The starting design is an antibody Fv modelled against a KH domain-containing protein from the Microgenomates group. Its light chain lies across helices and a strand of the target, and both chains hold the target's C-terminal tail. All structures and binding effects here are computed rather than measured, and may be mistaken.

Target sequence: MKDLLTYILEGIIEKGSFEIEENEENSHVDFKILADPAICGLIIGKGGQTIKSIQTLLRVKGKLEGKSVFVNLEEKNSVKRNFSV

Starting design: VH: DVQLQESGPSLVKPSQTLSLTCSVTGDSVSKRAYSWIRKFPGNRLEYMGFVDYEGDTFYNPSLKSRISITRDTSKNQYYLDLNSVTTEDTATYYCANGNGQYWGQGTLVTVSA VL: DIVLTQSPATLSVTPGNSVSLSCRASQSVDWRLHWYQQKSHESPRLLIKYIVMPMSGIPSRFSGSGSGTDFTLSINSVETEDFGMYFCQQSELLPYTFGGGTKLEIK

This is the structural model for those sequences.
């Protein structure tokens, strides 16, 4: 599952521009994607369509492996983003 | 497991300073941003401000002349001071982490003579 | 400040029916629109972040949609534990702001 998520993300954003944290307990897998705001915007897509598609694909892959999957996204330094220059 | 807990007085007189403490467990105030939010009677929520992982602050312009947010990283606590309060500052005050995932239980502060 | 206008102010529903809650922003909030639930005597609970991303442990009957200035929280087959207040919140522009809320109550 992590390999699929990595493959998808590297197809839409630059390698090294994101981090993936994986945590697995009792056939439940949590993925957390960490990236700067501009990269998060690309992952989310218009109206959230891109991230919803990613979640759907990972959920399908998880069912094939007998696991439930949760995909999370976090912005680095999100609270400082809108300060004036 | 992150937990936040507000503490401080429940009654403050007009013109005094409202001072609250948020105690944080399961995360470090030096590694994340932490916020104060209040809820007025009538269900209106107001974002008051934050202190970030570097110790820098943002204050809502509606409050910036009266508000101060500070922290003590050795105690893993952060604080709200709101100066010159009036009855319009009566609200339930919440502390929360910067992304809004974890909130304290809230503390009602009444400003009354 | 960005004003978030929620409608309706109150929504009465029979459990088992589905509902949609509206949030409209005075200017674009891009993808930084979030939904909170607050039940009586509880703190706000983050349900959905970034328009569409449910938080861990949120039931699948909750979903979000929309873009730019027009957003919707949908609850399929409302359950009795879902009654309470729902707030949208934007994190596009400081100060962050909340909508006025929608009260979901039993019909």
């Amino acid at each position: 599952m992590k390999d699929l998520l990595t493959y998808i993300l590297e197809g839409i954003i630059e390698k090294g521009s994101f981090e993936i944290e994986e945590n697995e307990e009792n056939s439940h897998v949590d993925f957390k994607i960490l990236a700067d705001p501009a990269i998060c915007g690309l992952i989310i897509g218009k109206g959230g369509q891109t991230i919803k598609s990613i979640q759907t694909l990972l959920r399908v892959k998880g069912k094939l492996e007998g696991k439930s999957v949760f995909v999370n996204l976090e912005e680095k330094n999100s609270v400082k983003r809108n300060f004036s220059v | 497991d992150v937990q936040l807990q507000e503490s401080g007085p429940s009654l403050v007189k007009p013109s005094q300073t409202l001072s609250l403490t948020c105690s944080v467990t399961g995360d470090s105030v030096s590694k994340r941003a932490y916020s104060w939010i209040r809820k007025f009677p009538g269900n209106r929520l107001e974002y008051m401000g934050f202190v970030d992982y570097e110790g820098d602050t943002f204050y809502n312009p509606s409050l910036k002349s009266r508000i101060s947010i500070t922290r003590d990283t050795s105690k893993n606590q952060y604080y709200l001071d709101l100066n010159s309060v009036t009855t319009e500052d009566t609200a339930t005050y919440y502390c929360a982490n910067g992304n809004g995932q974890y909130w304290g239980q809230g503390t009602l502060v009444t400003v009354s003579a | 400040d960005i004003v978030l206008t929620q409608s309706p102010a109150t929504l009465s529903v029979t459990p088992g029916n589905s509902v949609s809650l509206s949030c409209r922003a005075s200017q674009s909030v891009d993808w930084r629109l979030h939904w909170y639930q607050q039940k009586s005597h509880e703190s706000p609970r983050l349900l959905i972040k970034y328009i569409v991303m449910p938080m861990s442990g949120i039931p699948s009957r909750f979903s979000g949609s929309g873009s730019g200035t027009d957003f919707t929280l949908s609850i399929n087959s409302v359950e009795t534990e879902d009654f309470g207040m729902y707030f949208c919140q934007q994190s596009e522009l400081l100060p962050y702001t909340f909508g006025g809320g929608t009260k979901l109550e039993i019909k």

Binder residues carry H: or L: for the heavy or light chain and are numbered sequentially along each; target residues have no prefix. In CDR-L2, L:Tyr50 rests against Ile44 and Glu75, while L:Ile51 and L:Val52 cover the loop glycines Gly47 and Gly48. Framework residue L:Lys49 hydrogen-bonds to the strand at Asn72 and Leu73. Along the tail, H:Asp52, H:Glu54 and H:Asp56 surround Lys80, and L:Glu92 pairs with Arg81.

The first step, L:E92L/L:Y96A in CDR-L3, is predicted to bind about as well as the start and is not kept. Leucine gives up the salt bridge and backbone hydrogen bond to Arg81, and alanine grazes Phe83 where tyrosine grazed Ser78 and Val79. The binder shifts and sheds some packing on Val79 and Phe83, which suggests that this initial hold on the tail is worth little.

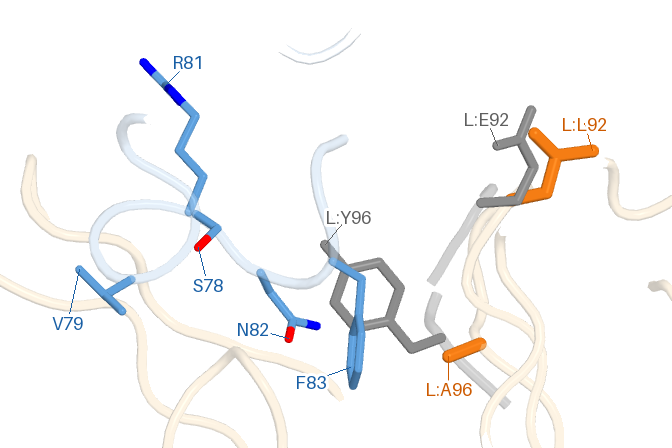
L:E92L/L:Y96A near Val79, Arg81 and Phe83, with old side chains gray, new ones orange and target residues blue. These views use one predicted model apiece and draw its polar contacts as dashes; the text counts only contacts that most of the models share.

H:G98R/L:Y50K is far inferior by the score. The CDR-H3 glycine lay at the edge of Val79, and the tyrosine covered Ile44 and hydrogen-bonded to Glu75. No reliable pose emerges for the variant. Lysine may be a poor substitute for a flat ring, or arginine may crowd the tail.

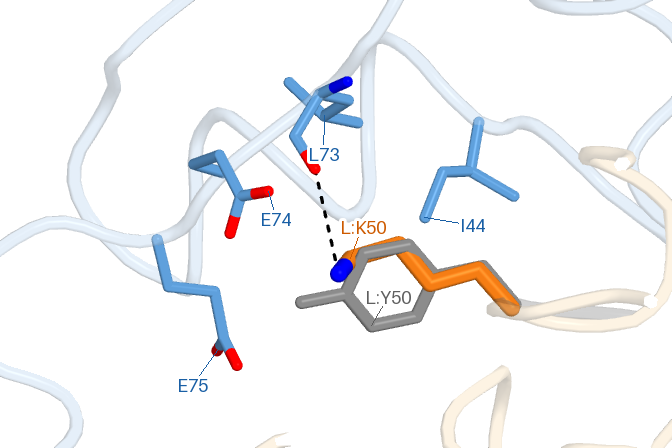
L:Y50K beside Ile44, Leu73 and Glu75.

With H:Y34W/L:E92L, predicted binding is essentially unchanged, and the start remains the best design so far. Neither ring at H:34 in CDR-H1 makes a lasting contact, and L:Leu92 only brushes Asn82. Again the salt bridge from L:Glu92 to Arg81 seems dispensable.

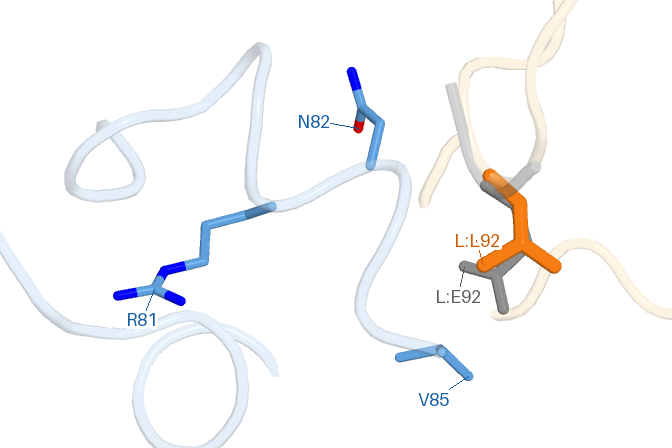
L:E92L with Arg81, Asn82 and Val85.

L:S91D/L:Y96D is predicted to bind better and becomes the best design so far. Both CDR-L3 positions previously only skimmed the tail. Now L:Asp96 forms a salt bridge with Arg81, and the backbone of L:Asp91 hydrogen-bonds to the same residue. Matching the tail's positive charge apparently outweighs both the nearness of L:Asp91 to acidic Glu75 and the loss of H:Ala33 and H:Phe50 packing against Val79.

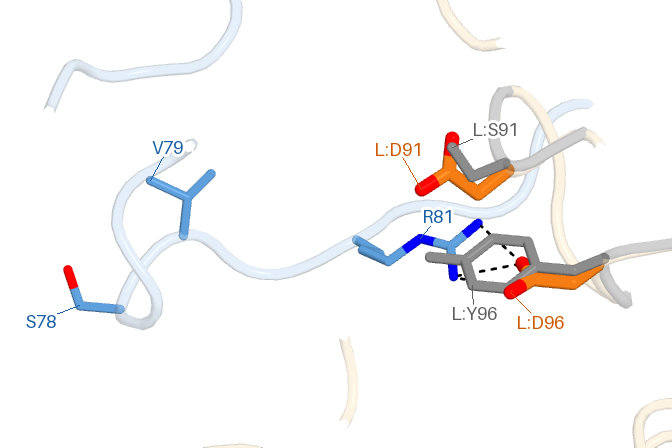
L:S91D/L:Y96D with Ser78, Val79 and Arg81.

Made on this new background, H:K31I/H:N99G is inferior by the score. Neither position, in CDR-H1 and CDR-H3, holds the target before or after, so the effect looks indirect. H:Arg32 gains a salt bridge to Glu74, but H:Glu54 releases Lys80, L:Lys49 loses the Leu73 backbone, and L:Ile51 leaves Gly47.

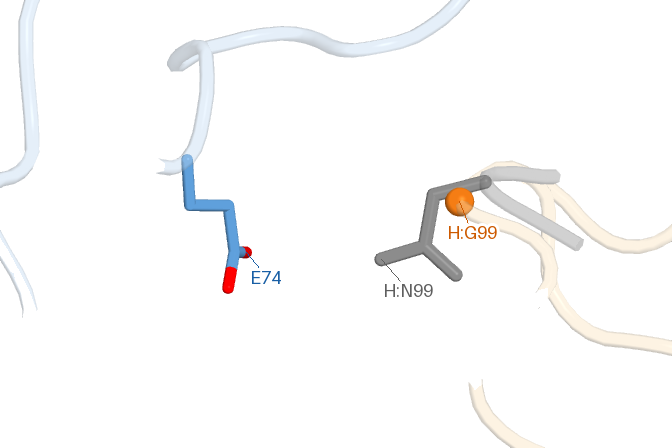
H:N99G and the target's Glu74.

The next step, H:N99Y/L:Y50L, is predicted to bind far worse. H:Asn99 had no stable contact, whereas L:Tyr50 spanned Ile44, Leu73 and Glu75. The variant cannot be placed with confidence. Loss of the broad ring is a plausible cause, though the added bulk in CDR-H3 could contribute.

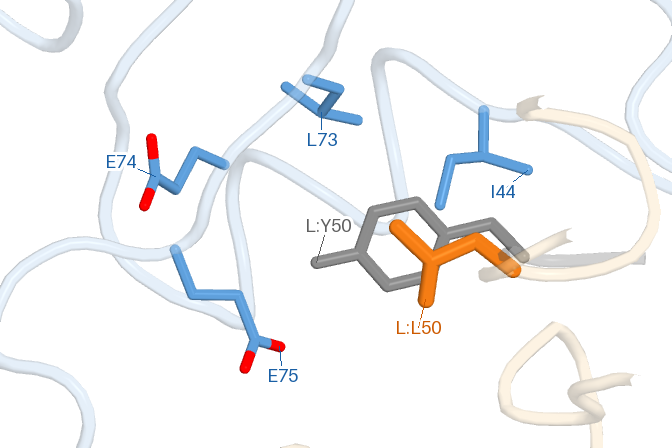
L:Y50L among Ile44, Leu73 and Glu75.

By the score, L:Y50R/L:L93I is also far inferior. It alters the same tyrosine and a CDR-L3 leucine that lay against Phe83 and Ser84, and its pose is uncertain. Arginine could in principle pair with Glu75, but its charged tip probably suits Ile44 and Leu73 poorly.

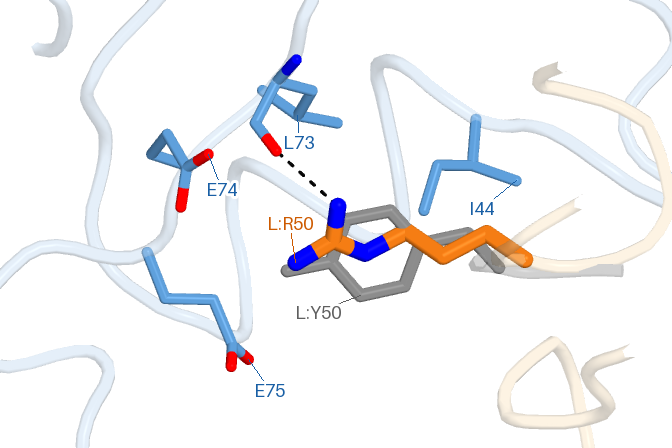
L:Y50R with Ile44, Leu73 and Glu75.

H:E54D/L:L93I comes out level with the best design so far and is not carried forward. The shorter acid in CDR-H2 still reaches Lys80, and isoleucine meets Phe83 and Ser84 as leucine did. This tolerance points to L:Y50R as the damaging swap in the previous step.

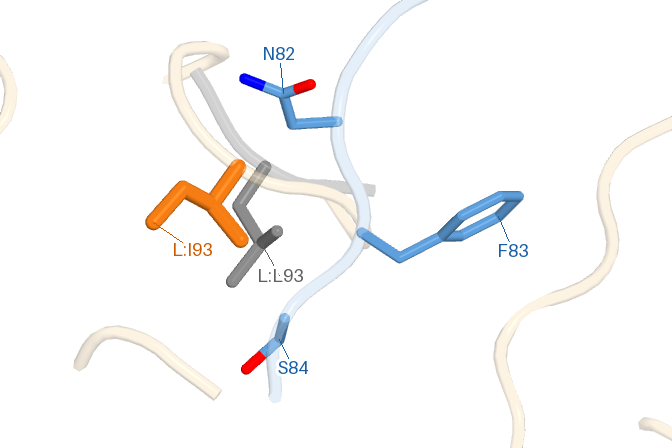
L:L93I beside Asn82, Phe83 and Ser84.

The CDR-H2 pair H:E54L/H:F58L is predicted to bind worse. H:Leu58 preserves the contact with Phe83, but uncharged H:Leu54 lets go of Lys80. The salt bridges from H:Asp52 and H:Asp56 to Lys80 vanish too, as does that from L:Asp96 to Arg81, which now lies against the like-charged L:Arg32. Disrupted charge pairing along the tail is the likely cost.

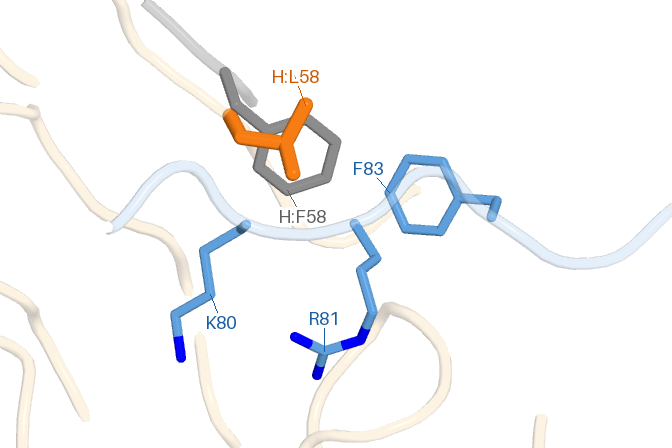
H:F58L with Lys80, Arg81 and Phe83.

L:Y50F/L:I51M is superior by the score, and both swaps are kept. Phenylalanine retains the packing against Ile44, Leu73 and Glu75 without the hydrogen bond, and methionine takes over the contact with Gly47. The ring therefore seems to matter more than its hydroxyl. The contacts do not reveal which swap brings the gain, or why.

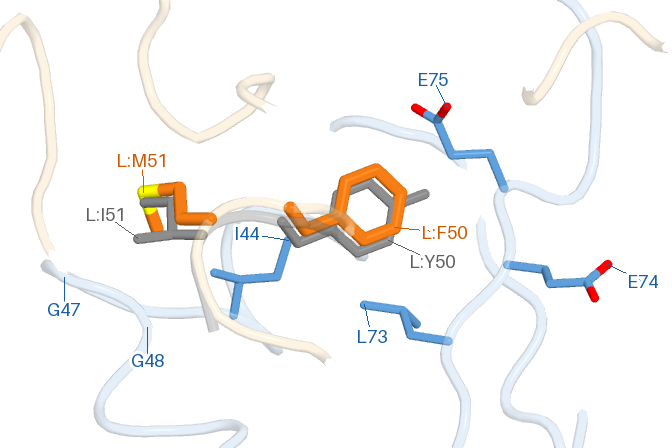
L:Y50F/L:I51M with Ile44, Gly47, Leu73 and Glu75.

Adding L:K49F/L:D91Y gives a design predicted to bind far worse. The phenylalanine side chain cannot donate lysine's hydrogen bonds to Asn72 and the Leu73 backbone, and L:Met53 also slips off Leu73. L:Tyr91 leans on Arg81 but loses its backbone hydrogen bond there, while H:Gly98 gains one. A loosened hold on the strand, the loss of an acid near the tail, or both may be responsible.

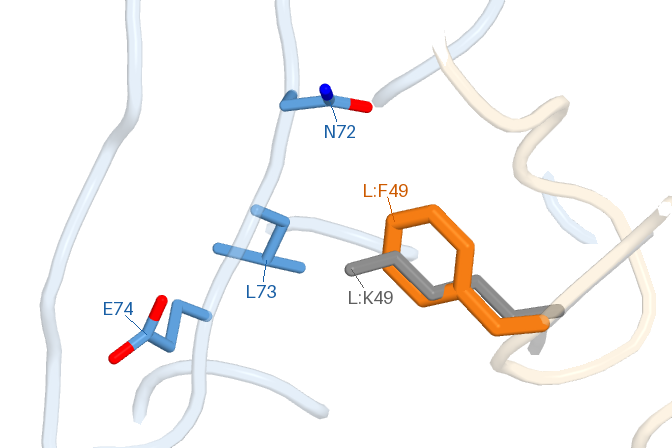
L:K49F beside Asn72, Leu73 and Glu74.

L:V52N/L:E92Y is inferior by a wide margin in the score. Valine fitted against Gly48 and Lys52; asparagine keeps only Lys52, and L:Lys49 loses its bond to Asn72. Position L:92 by now hardly reaches Arg81 and Asn82 with either side chain. Suspicion thus falls on the polar asparagine, since a glycine surface tends to suit a compact nonpolar partner.

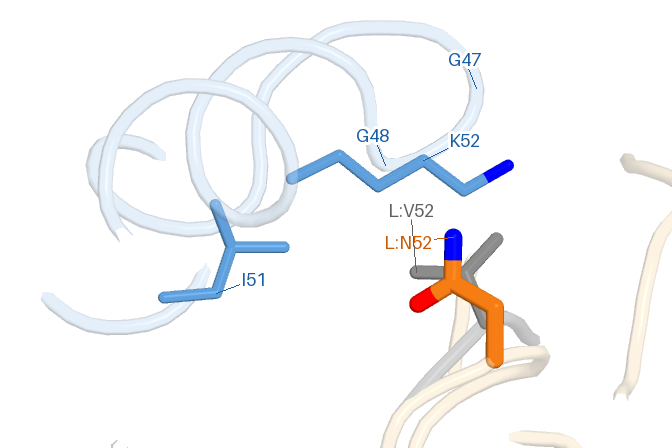
L:V52N with Gly47, Gly48, Ile51 and Lys52.

With L:F50P/L:L93I, the binder is predicted to bind far worse. No trustworthy pose remains. L:Leu93, here in contact with Asn82, accepted isoleucine earlier, so proline is the likelier cause: it removes the ring from Ile44, Leu73 and Glu75 and constrains the CDR-L2 backbone.

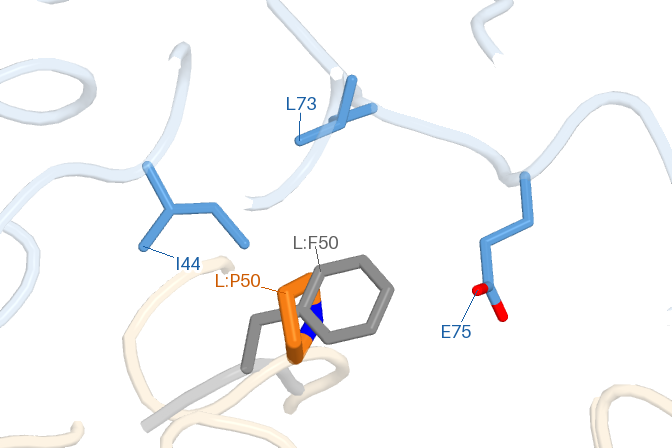
L:F50P beside Ile44, Leu73 and Glu75.

The score places H:A33S/L:D96G as inferior to the best design so far. In CDR-H1, serine settles against Val79 where alanine only grazed Ser78. Glycine, however, abandons the salt bridge to Arg81, and the binder moves. The small new contact probably cannot repay the lost charge pair.

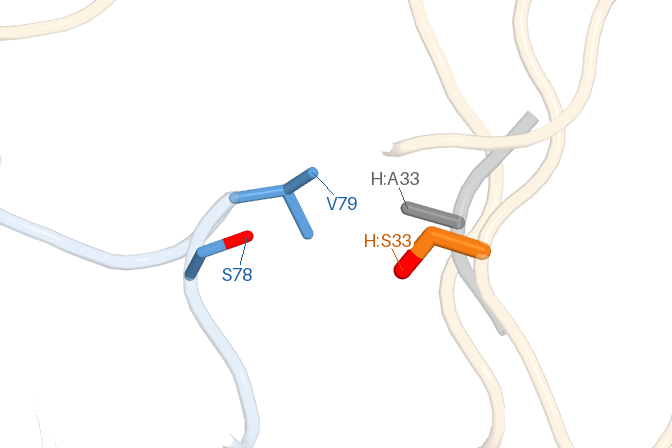
H:A33S near Ser78 and Val79.

H:R32H/L:L94D is predicted to bind better and is carried forward. In CDR-L3, L:Leu94 had lain against Arg81 and Phe83, with backbone hydrogen bonds to Asn82 and Ser84; aspartate merely brushes Lys80. In the shifted pose, Phe83 meets H:His32 of CDR-H1, where arginine had no lasting contact. H:Tyr47 and H:Phe50 now flank Lys80, and H:Asp52 touches Val79. Both swaps make the binder less positive, which may suit the basic tail, but their effects cannot be separated.

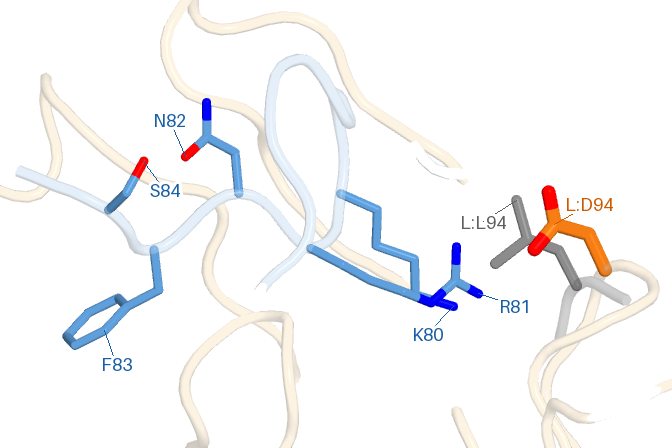
L:L94D with the target's tail from Lys80 to Ser84.

Against that design, L:V52N/L:D91Q is far inferior by the score. It replaces the valine on Gly48 and Lys52 and neutralizes L:Asp91, which had come to form a salt bridge with Arg81. Either loss could matter, and the pose is too uncertain to show new contacts.

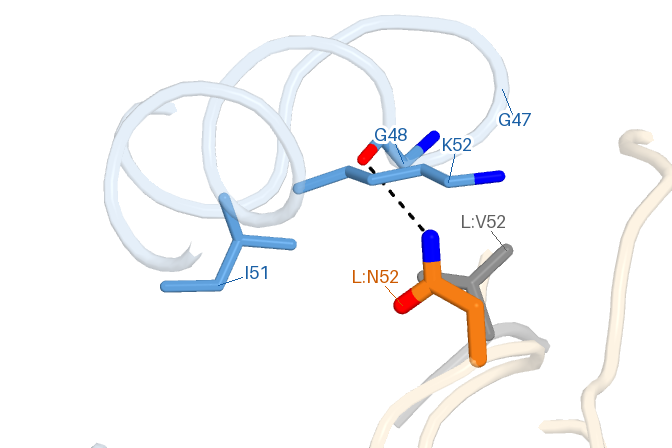
L:V52N near Gly48 and Lys52.

H:K31L/L:F50L is predicted to bind much worse. Position H:31 remains off the target. L:Leu50 still touches Ile44 and Leu73 but no longer reaches Glu75, and a new backbone hydrogen bond from L:Gly64 to Lys52 does not compensate. Together with the earlier leucine at L:50, this suggests that hydrophobicity alone cannot replace the ring's shape and reach.

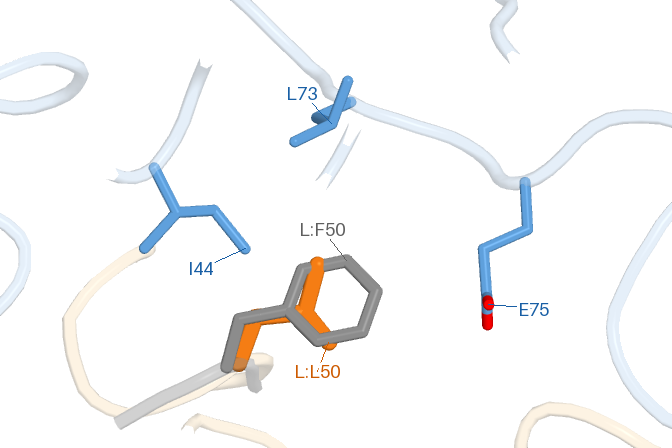
L:F50L with Ile44, Leu73 and Glu75.

The CDR-H2 swaps H:F50W/H:D52L prove inferior by the score. Tryptophan stays on Lys80, and leucine contacts Lys80 where aspartate touched Val79. Meanwhile H:Tyr47 loses Lys80, H:Tyr53 loses Val79, and L:Arg32 no longer rests on Arg81. More bulk and less negative charge probably unsettle the tail.

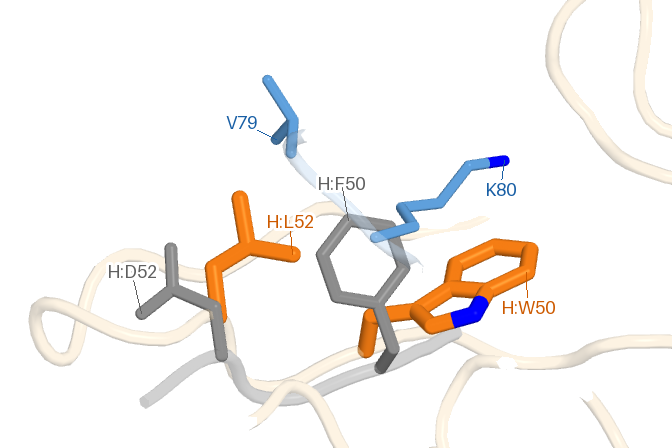
H:F50W/H:D52L beside Val79 and Lys80.

The best design overall carries H:R32H/L:Y50F/L:I51M/L:S91D/L:L94D/L:Y96D. It is predicted to bind far better than the start, and its interface is modelled with confidence.

Final design: VH: DVQLQESGPSLVKPSQTLSLTCSVTGDSVSKHAYSWIRKFPGNRLEYMGFVDYEGDTFYNPSLKSRISITRDTSKNQYYLDLNSVTTEDTATYYCANGNGQYWGQGTLVTVSA VL: DIVLTQSPATLSVTPGNSVSLSCRASQSVDWRLHWYQQKSHESPRLLIKFMVMPMSGIPSRFSGSGSGTDFTLSINSVETEDFGMYFCQQDELDPDTFGGGTKLEIK

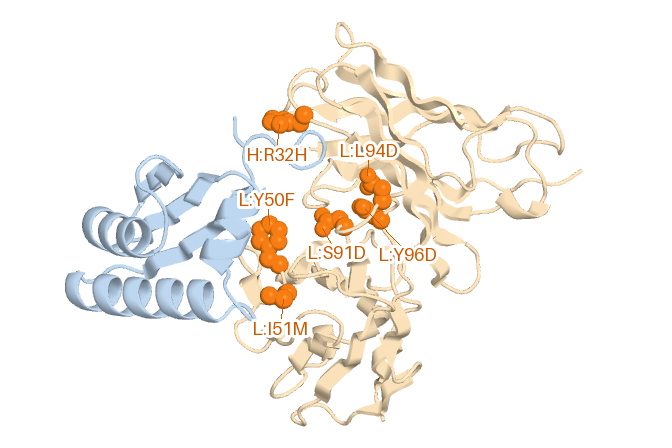
The final complex, with the target pale blue, the binder pale orange and side chains that differ from the start as orange spheres.

On the target's folded body, the predictions favor an aromatic ring at L:50 across Ile44, Leu73 and Glu75, with no need for a hydroxyl. Around it they favor a hydrogen-bond donor, lysine, at L:49 for the strand, and nonpolar side chains over the glycine loop: methionine at L:51 and valine at L:52.

For the basic tail, they favor an acidic CDR-L3, with L:Asp91 on Arg81, L:Asp96 paired with Lys80 in the final pose, and L:Asp94 nearby. Heavy-chain rings complete the site, H:Tyr47 and H:Phe50 against Lys80, and H:His32 and H:Tyr102 against Phe83.

The predictions disfavor charged, aliphatic or proline residues at L:50, phenylalanine at L:49, asparagine at L:52, and removal of the acids at L:91, L:96, H:52 or H:54. Because every swap came with a partner, these preferences are inferences, best supported where they recur, as at L:50.